# Fitting a nanobody to a Lar family protein

How does a binder grip a surface that is both greasy and charged? This site on a Lar family restriction alleviation protein from Streptomycetaceae mixes hydrophobic side chains, which favor burial, with glutamates, which need water or polar partners.

Target sequence: MTRTPRPGARCPVCGLDQGFDPWGSDGLTPSFAICSCCFIEFGYEDASNAGVMTARAAWIEAGCPWRGSVSERPAAWDPQVQLIDSLKLP

Starting nanobody: QVQLVESGGGLVQAGGSLTLSCVASGRTDIIRRIGWFRQAPGKEREFVAAIRWIGDRTNYADSVKGRFTISRDDAKNTVYLQMNSLKPEETAVYYCAANRGYSSAYVAEGYDYWGQGTQVTVSS

Folding the sequences together gives this model.
Amino acid sequence: MTRTPRPGARCPVCGLDQGFDPWGSDGLTPSFAICSCCFIEFGYEDASNAGVMTARAAWIEAGCPWRGSVSERPAAWDPQVQLIDSLKLP
Amino acid sequence: QVQLVESGGGLVQAGGSLTLSCVASGRTDIIRRIGWFRQAPGKEREFVAAIRWIGDRTNYADSVKGRFTISRDDAKNTVYLQMNSLKPEETAVYYCAANRGYSSAYVAEGYDYWGQGTQVTVSS
Repeated sequence: MTRTPRPGARCPVCGLDQGFDPWGSDGLTPSFAICSCCFIEFGYEDASNAGVMTARAAWIEAGCPWRGSVSERPAAWDPQVQLIDSLKLP
Repeated sequence: QVQLVESGGGLVQAGGSLTLSCVASGRTDIIRRIGWFRQAPGKEREFVAAIRWIGDRTNYADSVKGRFTISRDDAKNTVYLQMNSLKPEETAVYYCAANRGYSSAYVAEGYDYWGQGTQVTVSS
């Protein structure tokens, strides 16, 4: 099962804008960076569509938490807004 | 600022075992991974193992899979490297390093904080 290409700067699981393309400009080249919000590794949890759905469901079940350092969290960050952003993902 | 202190190095016979410890202090909230690297004289620093600071993701170099185990004690901010069936060619200075998660677990250049190193010597 091939993964849908993911060009762009948003985490495939939680939708957080990374400020860079976690799967490269072609959407196929994982960075192996870790999302500050949901803490997935780009290239590990999101390596398959099933993996994305599993990680997203777990993150939502946990209450859409910001798992990284609070010092890195945007001041206006809100878990309900982040959930909405995650639902816009392909 | 993150500080990392390794311990547990020493002299061991081939086939023996050692456990290395890495104690993290300071701004541990910014840590994404702890990794172990080793450097033998005249060689480049090479990746050994890494563990994600939250969750169960671990990474191992192919050369150590099945013999080395990385683990974490969250209450102590400590990461352990259990090294079994040690080989003389694994003689090196072993370094603990912390990654902020902007690059892969495997690349030393992606680690921002480093310990002083602990010598492991495996005699034949």

Every structure and outcome here is computed, and nothing was measured. Residues are numbered sequentially along each chain, without an antibody numbering scheme. Swaps are always in the binder, and each step is compared with the running best, initially the starting nanobody.

## D29→V, R33→N and S103→E

In the binder's CDR1, D29 hydrogen-bonds to target S69, while R33 meets target I34, the F32 backbone and, through a salt bridge, E41. CDR3's S103 grazes target S31, F32 and A33. What if all three change?

Computed binding goes down sharply, and no reliable pose emerges. Removing a positive charge near E41 may hurt, but the swaps cannot be separated.

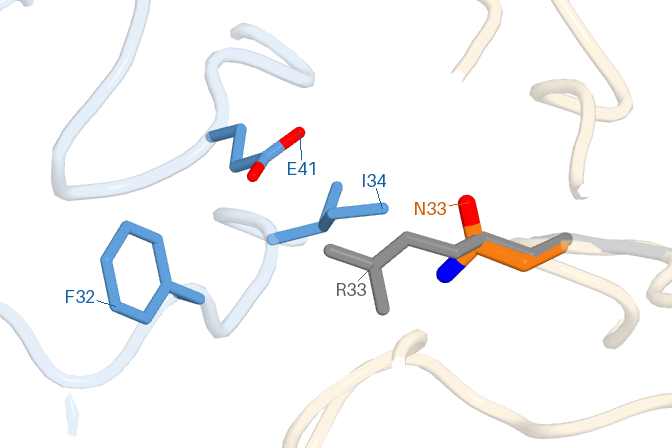
R33→N, overlaid on the earlier pose near target F32, I34 and E41, with the old side chain gray, the new orange and the target blue. Here and below, any dashes link polar atoms that lie close in one sampled model; a bond that most other predictions lack is treated as absent in the text.

## Y102→D and S104→A

In CDR3, Y102 brushes target A33 and E72, and S104 rests against target F32. How do smaller side chains fare?

Computed binding stays about level, and the swaps are not kept. D102 still brushes A33 and A104 still meets F32, suggesting that neither original hydroxyl is essential.

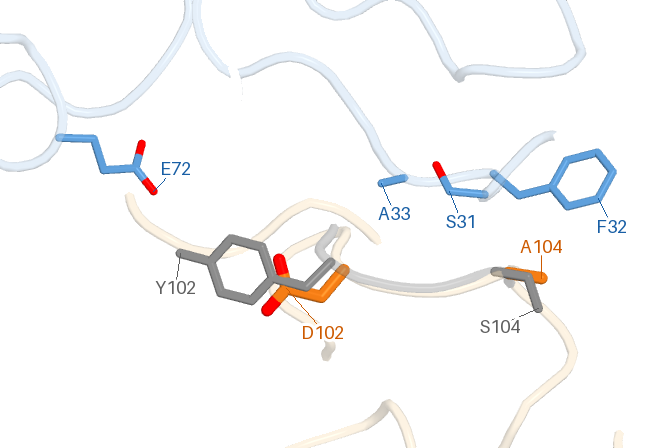
S104→A and Y102→D with target S31, F32, A33 and E72.

## Y102→F

What if binder Y102, beside target A33 and E72, loses only its hydroxyl?

The variant is a poorer predicted binder. F102 grazes only A33, and hydrogen bonds to target S36 and S71 vanish elsewhere. Since the aspartate variant held level, this position may prefer something polar.

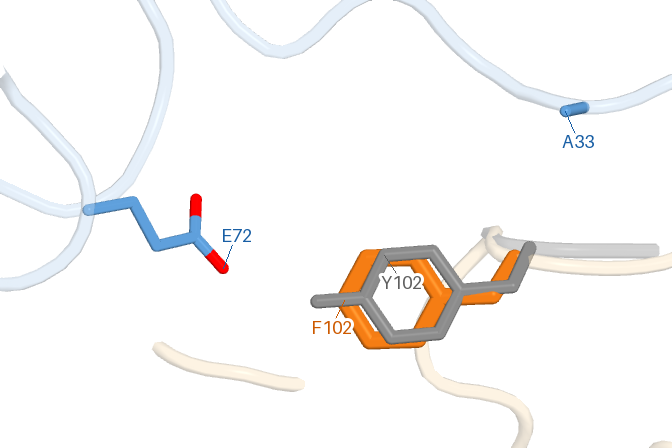
Y102→F with target A33 and E72.

## D29→W

Binder D29 lies against target S69 and hydrogen-bonds to it. How does tryptophan compare?

Computed binding drops steeply, with no trustworthy pose. The large ring probably fits badly where a small polar group met the target's loop.

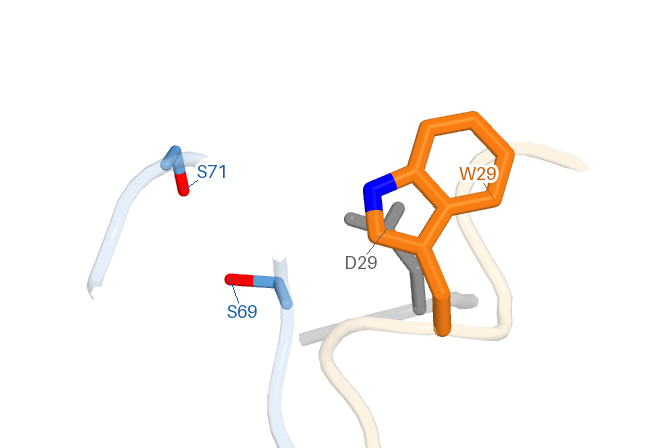
D29→W with target S69 and S71.

## R32→P

CDR1's R32 lies across target I34 and F39, hydrogen-bonds to S36 and forms a salt bridge with E72. What does proline do here?

It makes a far poorer predicted binder, whose placement is uncertain. Besides removing the long side chain, proline restricts the backbone and may distort CDR1.

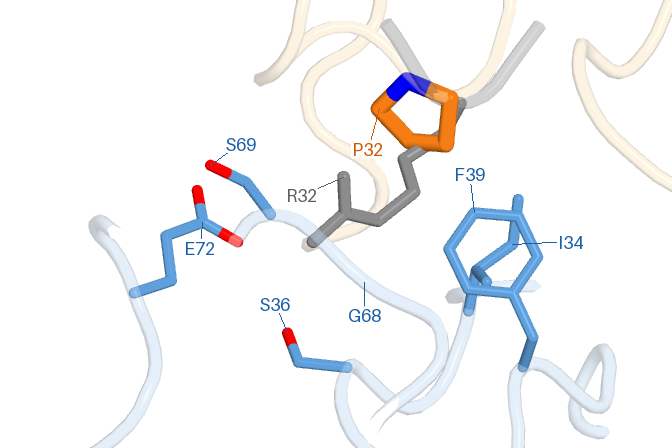
R32→P with target I34, S36, F39 and E72.

## R32→V

What about valine in place of that same arginine, which spans target I34, S36, F39 and E72?

Computed binding goes down. V32 only skims I34, the binder shifts, and CDR1 loses contacts with target S69 and S71. New salt bridges from CDR2 apparently cannot compensate, and valine's branched shape may suit this spot poorly.

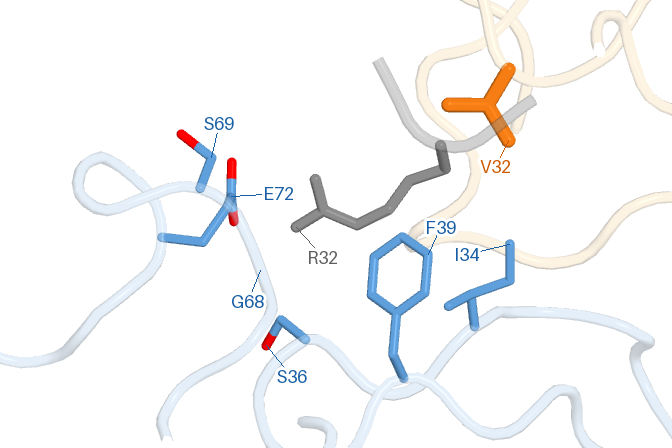
R32→V with target I34, S36, F39 and E72.

## R32→N and R52→Y

Like binder R32, CDR2's R52 covers target I34 and F39. It also bonds to the F39 backbone and pairs with E45. What follows when both arginines are replaced?

Predicted binding falls a long way, leaving no dependable pose. Losing both charges at an acidic site is a plausible cause, though neither swap is isolated.

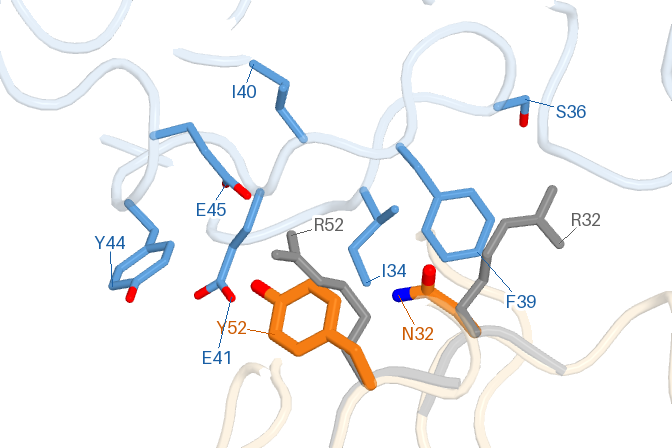
R52→Y and R32→N, overlaid on the earlier pose near target I34, F39, E41 and E45.

## I54→A

CDR2's I54 leans on target F39. What does trimming it do?

Computed binding goes up, and this becomes the running best. A54 has no lasting target contact, and hydrogen bonds to target S36 and S69 disappear, so the contacts do not explain the gain.

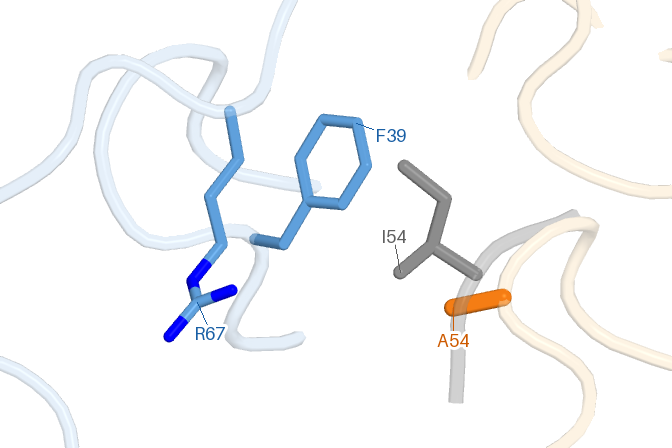
I54→A with target F39 and R67.

## D29→Q, I30→T and R57→S

Binder D29 rests on target S69, which I30 grazes. CDR2's R57 pairs with target E41 and lies against Y44. How does changing all three play out?

The result is a much poorer predicted binder without a credible pose. Serine lacks the charge and reach of R57, although the CDR1 swaps may matter too.

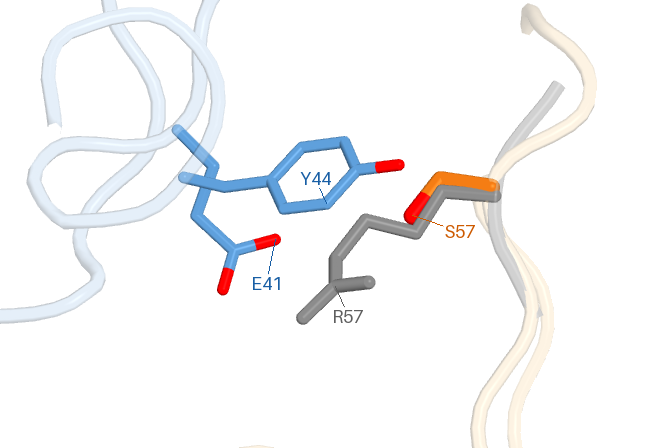
R57→S, overlaid on the earlier pose near target E41 and Y44.

## D29→E and S103→N

Binder D29 touches target S69, and S103 skims target S31 and F32. What comes of slightly longer side chains?

Computed binding declines. E29 finds no stable partner, N103 only brushes target F32 and A33, and binder S104 leaves F32. Charge alone may not be enough at position 29.

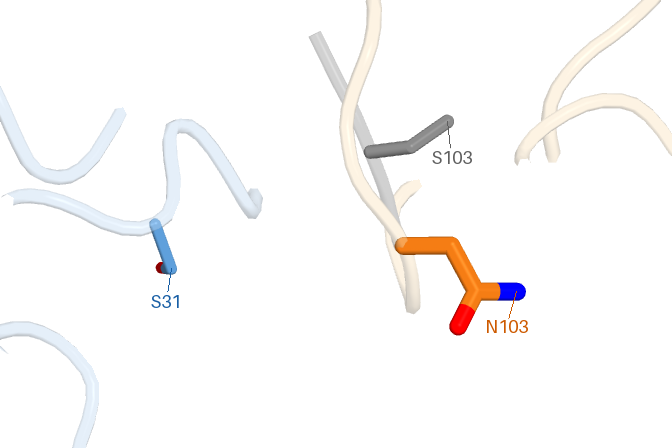
S103→N with target S31.

## I30→F, R32→N and S103→R

Binder I30 and S103 lightly touch target S69 and S31/F32, respectively, while R32 meets target I34, F39 and E72. What do these swaps bring?

They give a poorer predicted binder in a shifted pose. F30 makes no lasting contact, N32 keeps only I34, and R103 grazes target F20 and A33. As with valine at 32, CDR2 gains salt bridges, seemingly to little benefit.

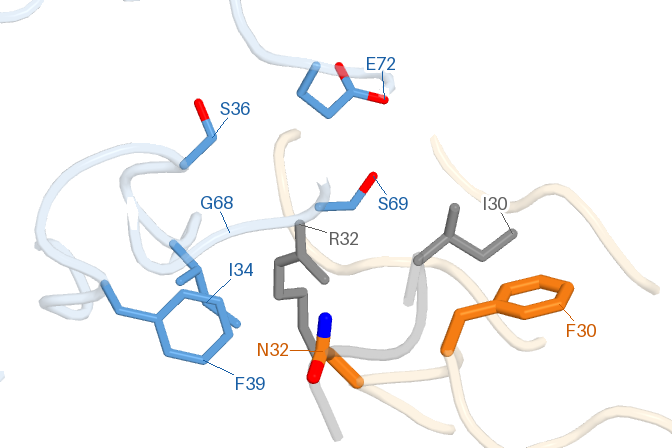
R32→N and I30→F with target I34, F39, S69 and E72.

## R27→I, R33→W and S104→K

CDR1's R27 hydrogen-bonds to target S71, R33 engages target F32, I34 and E41, and S104 meets target F32. What if all are exchanged?

Computed binding goes down heavily, and no convincing pose remains. Tryptophan cannot replace the salt bridge to E41, which is one possible cause among several.

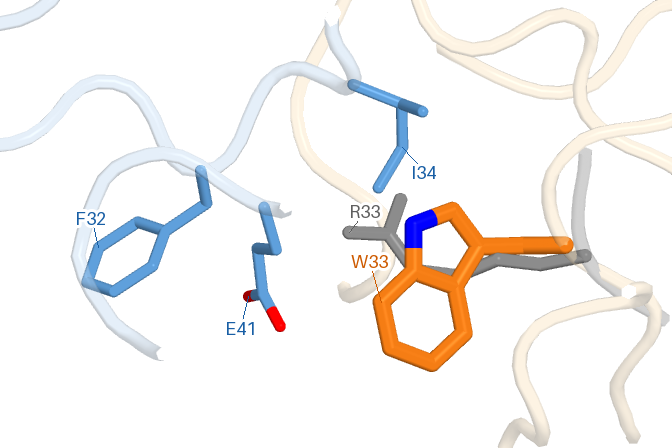
R33→W with target F32, I34 and E41.

## R32→K and G101→R

Binder R32 contacts target I34, F39 and E72, and CDR3's G101 bonds backbone to backbone with I34. How do lysine and arginine fare?

Predicted binding weakens. K32 preserves the arginine's contacts and adds a hydrogen bond to target S36, but R101 loses the backbone bond. That suggests, without proving, that position 101 has little room for a side chain.

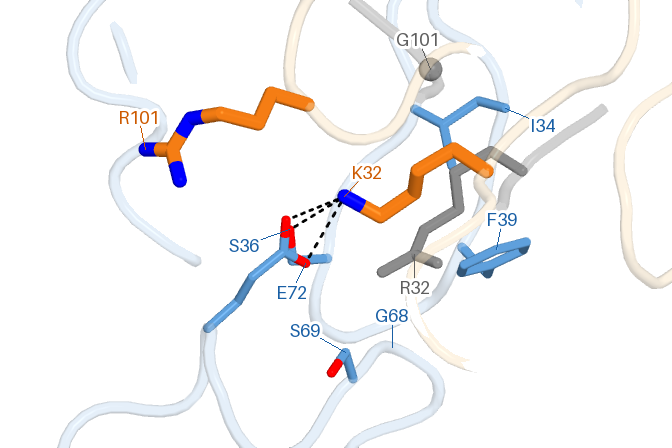
R32→K and G101→R with target I34, S36, F39 and E72.

## W53→R

CDR2's W53 has no consistent target contact. Does arginine change anything?

Computed binding goes down. R53 brushes target F39 and binder A54 now rests against it, so the contacts offer no clear reason.

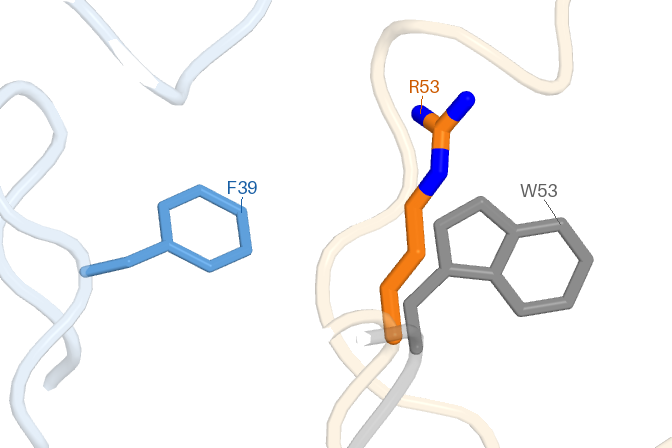
W53→R with target F39.

## R32→G and W53→R

What if the same swap at the non-contacting W53 accompanies removal of binder R32's side chain from target I34, F39 and E72?

The pair makes a better predicted binder and becomes the running best. G32 only skims I34 and F39, while R53 settles against F39, as does binder R52. Binder D29 regains its hydrogen bond to target S69. Because W53→R alone did worse, glycine may relieve crowding or repulsion between the arginines at 32 and 53.

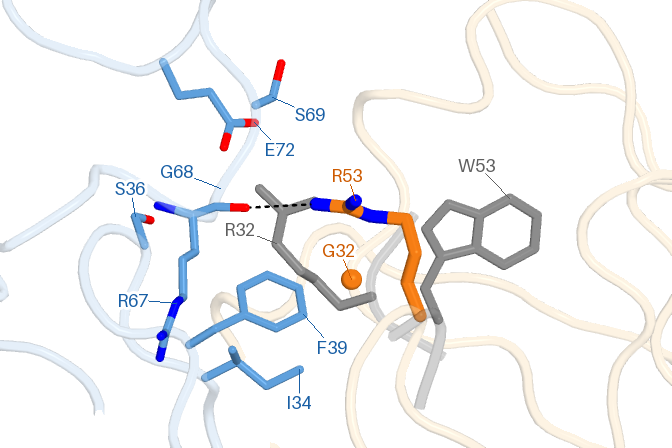
R32→G and W53→R with target I34, F39, R67 and E72.

## D29→T and R53→M

Binder D29 hydrogen-bonds to target S69, and R53 lies on target F39. What happens with neutral replacements?

Computed binding falls sharply. Neither new residue holds a contact, the pose moves, and binder R52 leaves F39. The old pair probably helped hold the binder's orientation, though their shares are unknown.

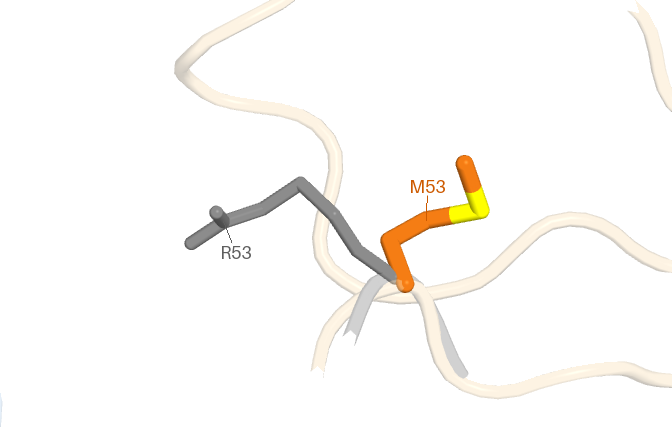
R53→M, with the old binder overlaid on the new pose and no target residue near enough to draw.

## G32→Y, A54→I and V107→N

Binder G32 skims target I34 and F39, A54 touches F39, and CDR3's V107 has no regular contact. What do these replacements do?

Computed binding goes up, and all three are kept. Y32 lies against target I34, S36, F39, G68 and S69, hydrogen-bonding to S36 and the S69 backbone. I54 meets target F39 and R67, while N107 stays clear. Tyrosine's ring and hydroxyl seem well matched to this mixed surface, but no swap can take sole credit.

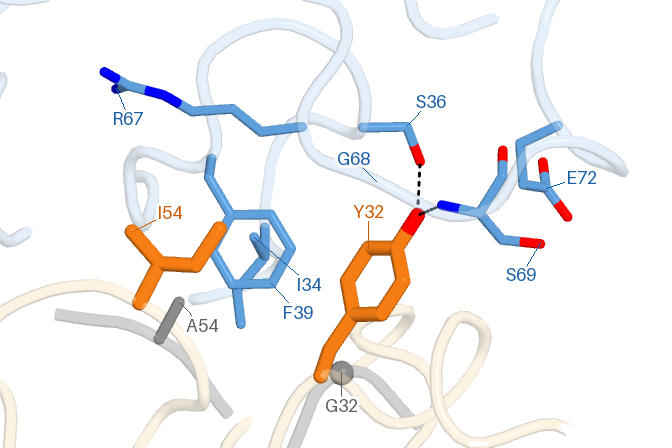
G32→Y and A54→I with target I34, S36, F39, R67 and S69.

## The resulting design

This last design is the best overall, a far better predicted binder than the start, with a confidently modelled interface. It carries R32→Y, W53→R and V107→N, and position 54 is isoleucine again.

Final nanobody: QVQLVESGGGLVQAGGSLTLSCVASGRTDIIYRIGWFRQAPGKEREFVAAIRRIGDRTNYADSVKGRFTISRDDAKNTVYLQMNSLKPEETAVYYCAANRGYSSAYNAEGYDYWGQGTQVTVSS

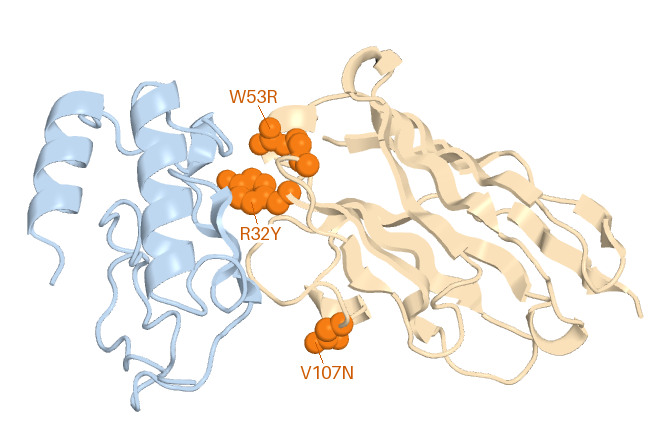
The final complex, with the target pale blue, the binder pale orange and side chains that differ from the start as orange spheres.

## What this target wants

The predictions favor covering target I34 and F39 with side chains that also offer polar groups. Binder Y32 does this, supported at F39 by R53 and I54. Positions 32 and 53 are best chosen together, since arginine at 53 appears in improved designs only once R32 is gone.

They also favor keeping binder R33, R52 and R57 opposite target E41 and E45, although these were only changed alongside other swaps. Short, polar D29 suits target S69, G101 allows backbone pairing with target I34, and position 102 seems to prefer a polar residue.

The models argue against bulk at binder position 29, proline or valine at 32, and probably a long side chain at 101. Extra contacts alone are a poor guide, as the shifted poses gain salt bridges while predicted binding goes down.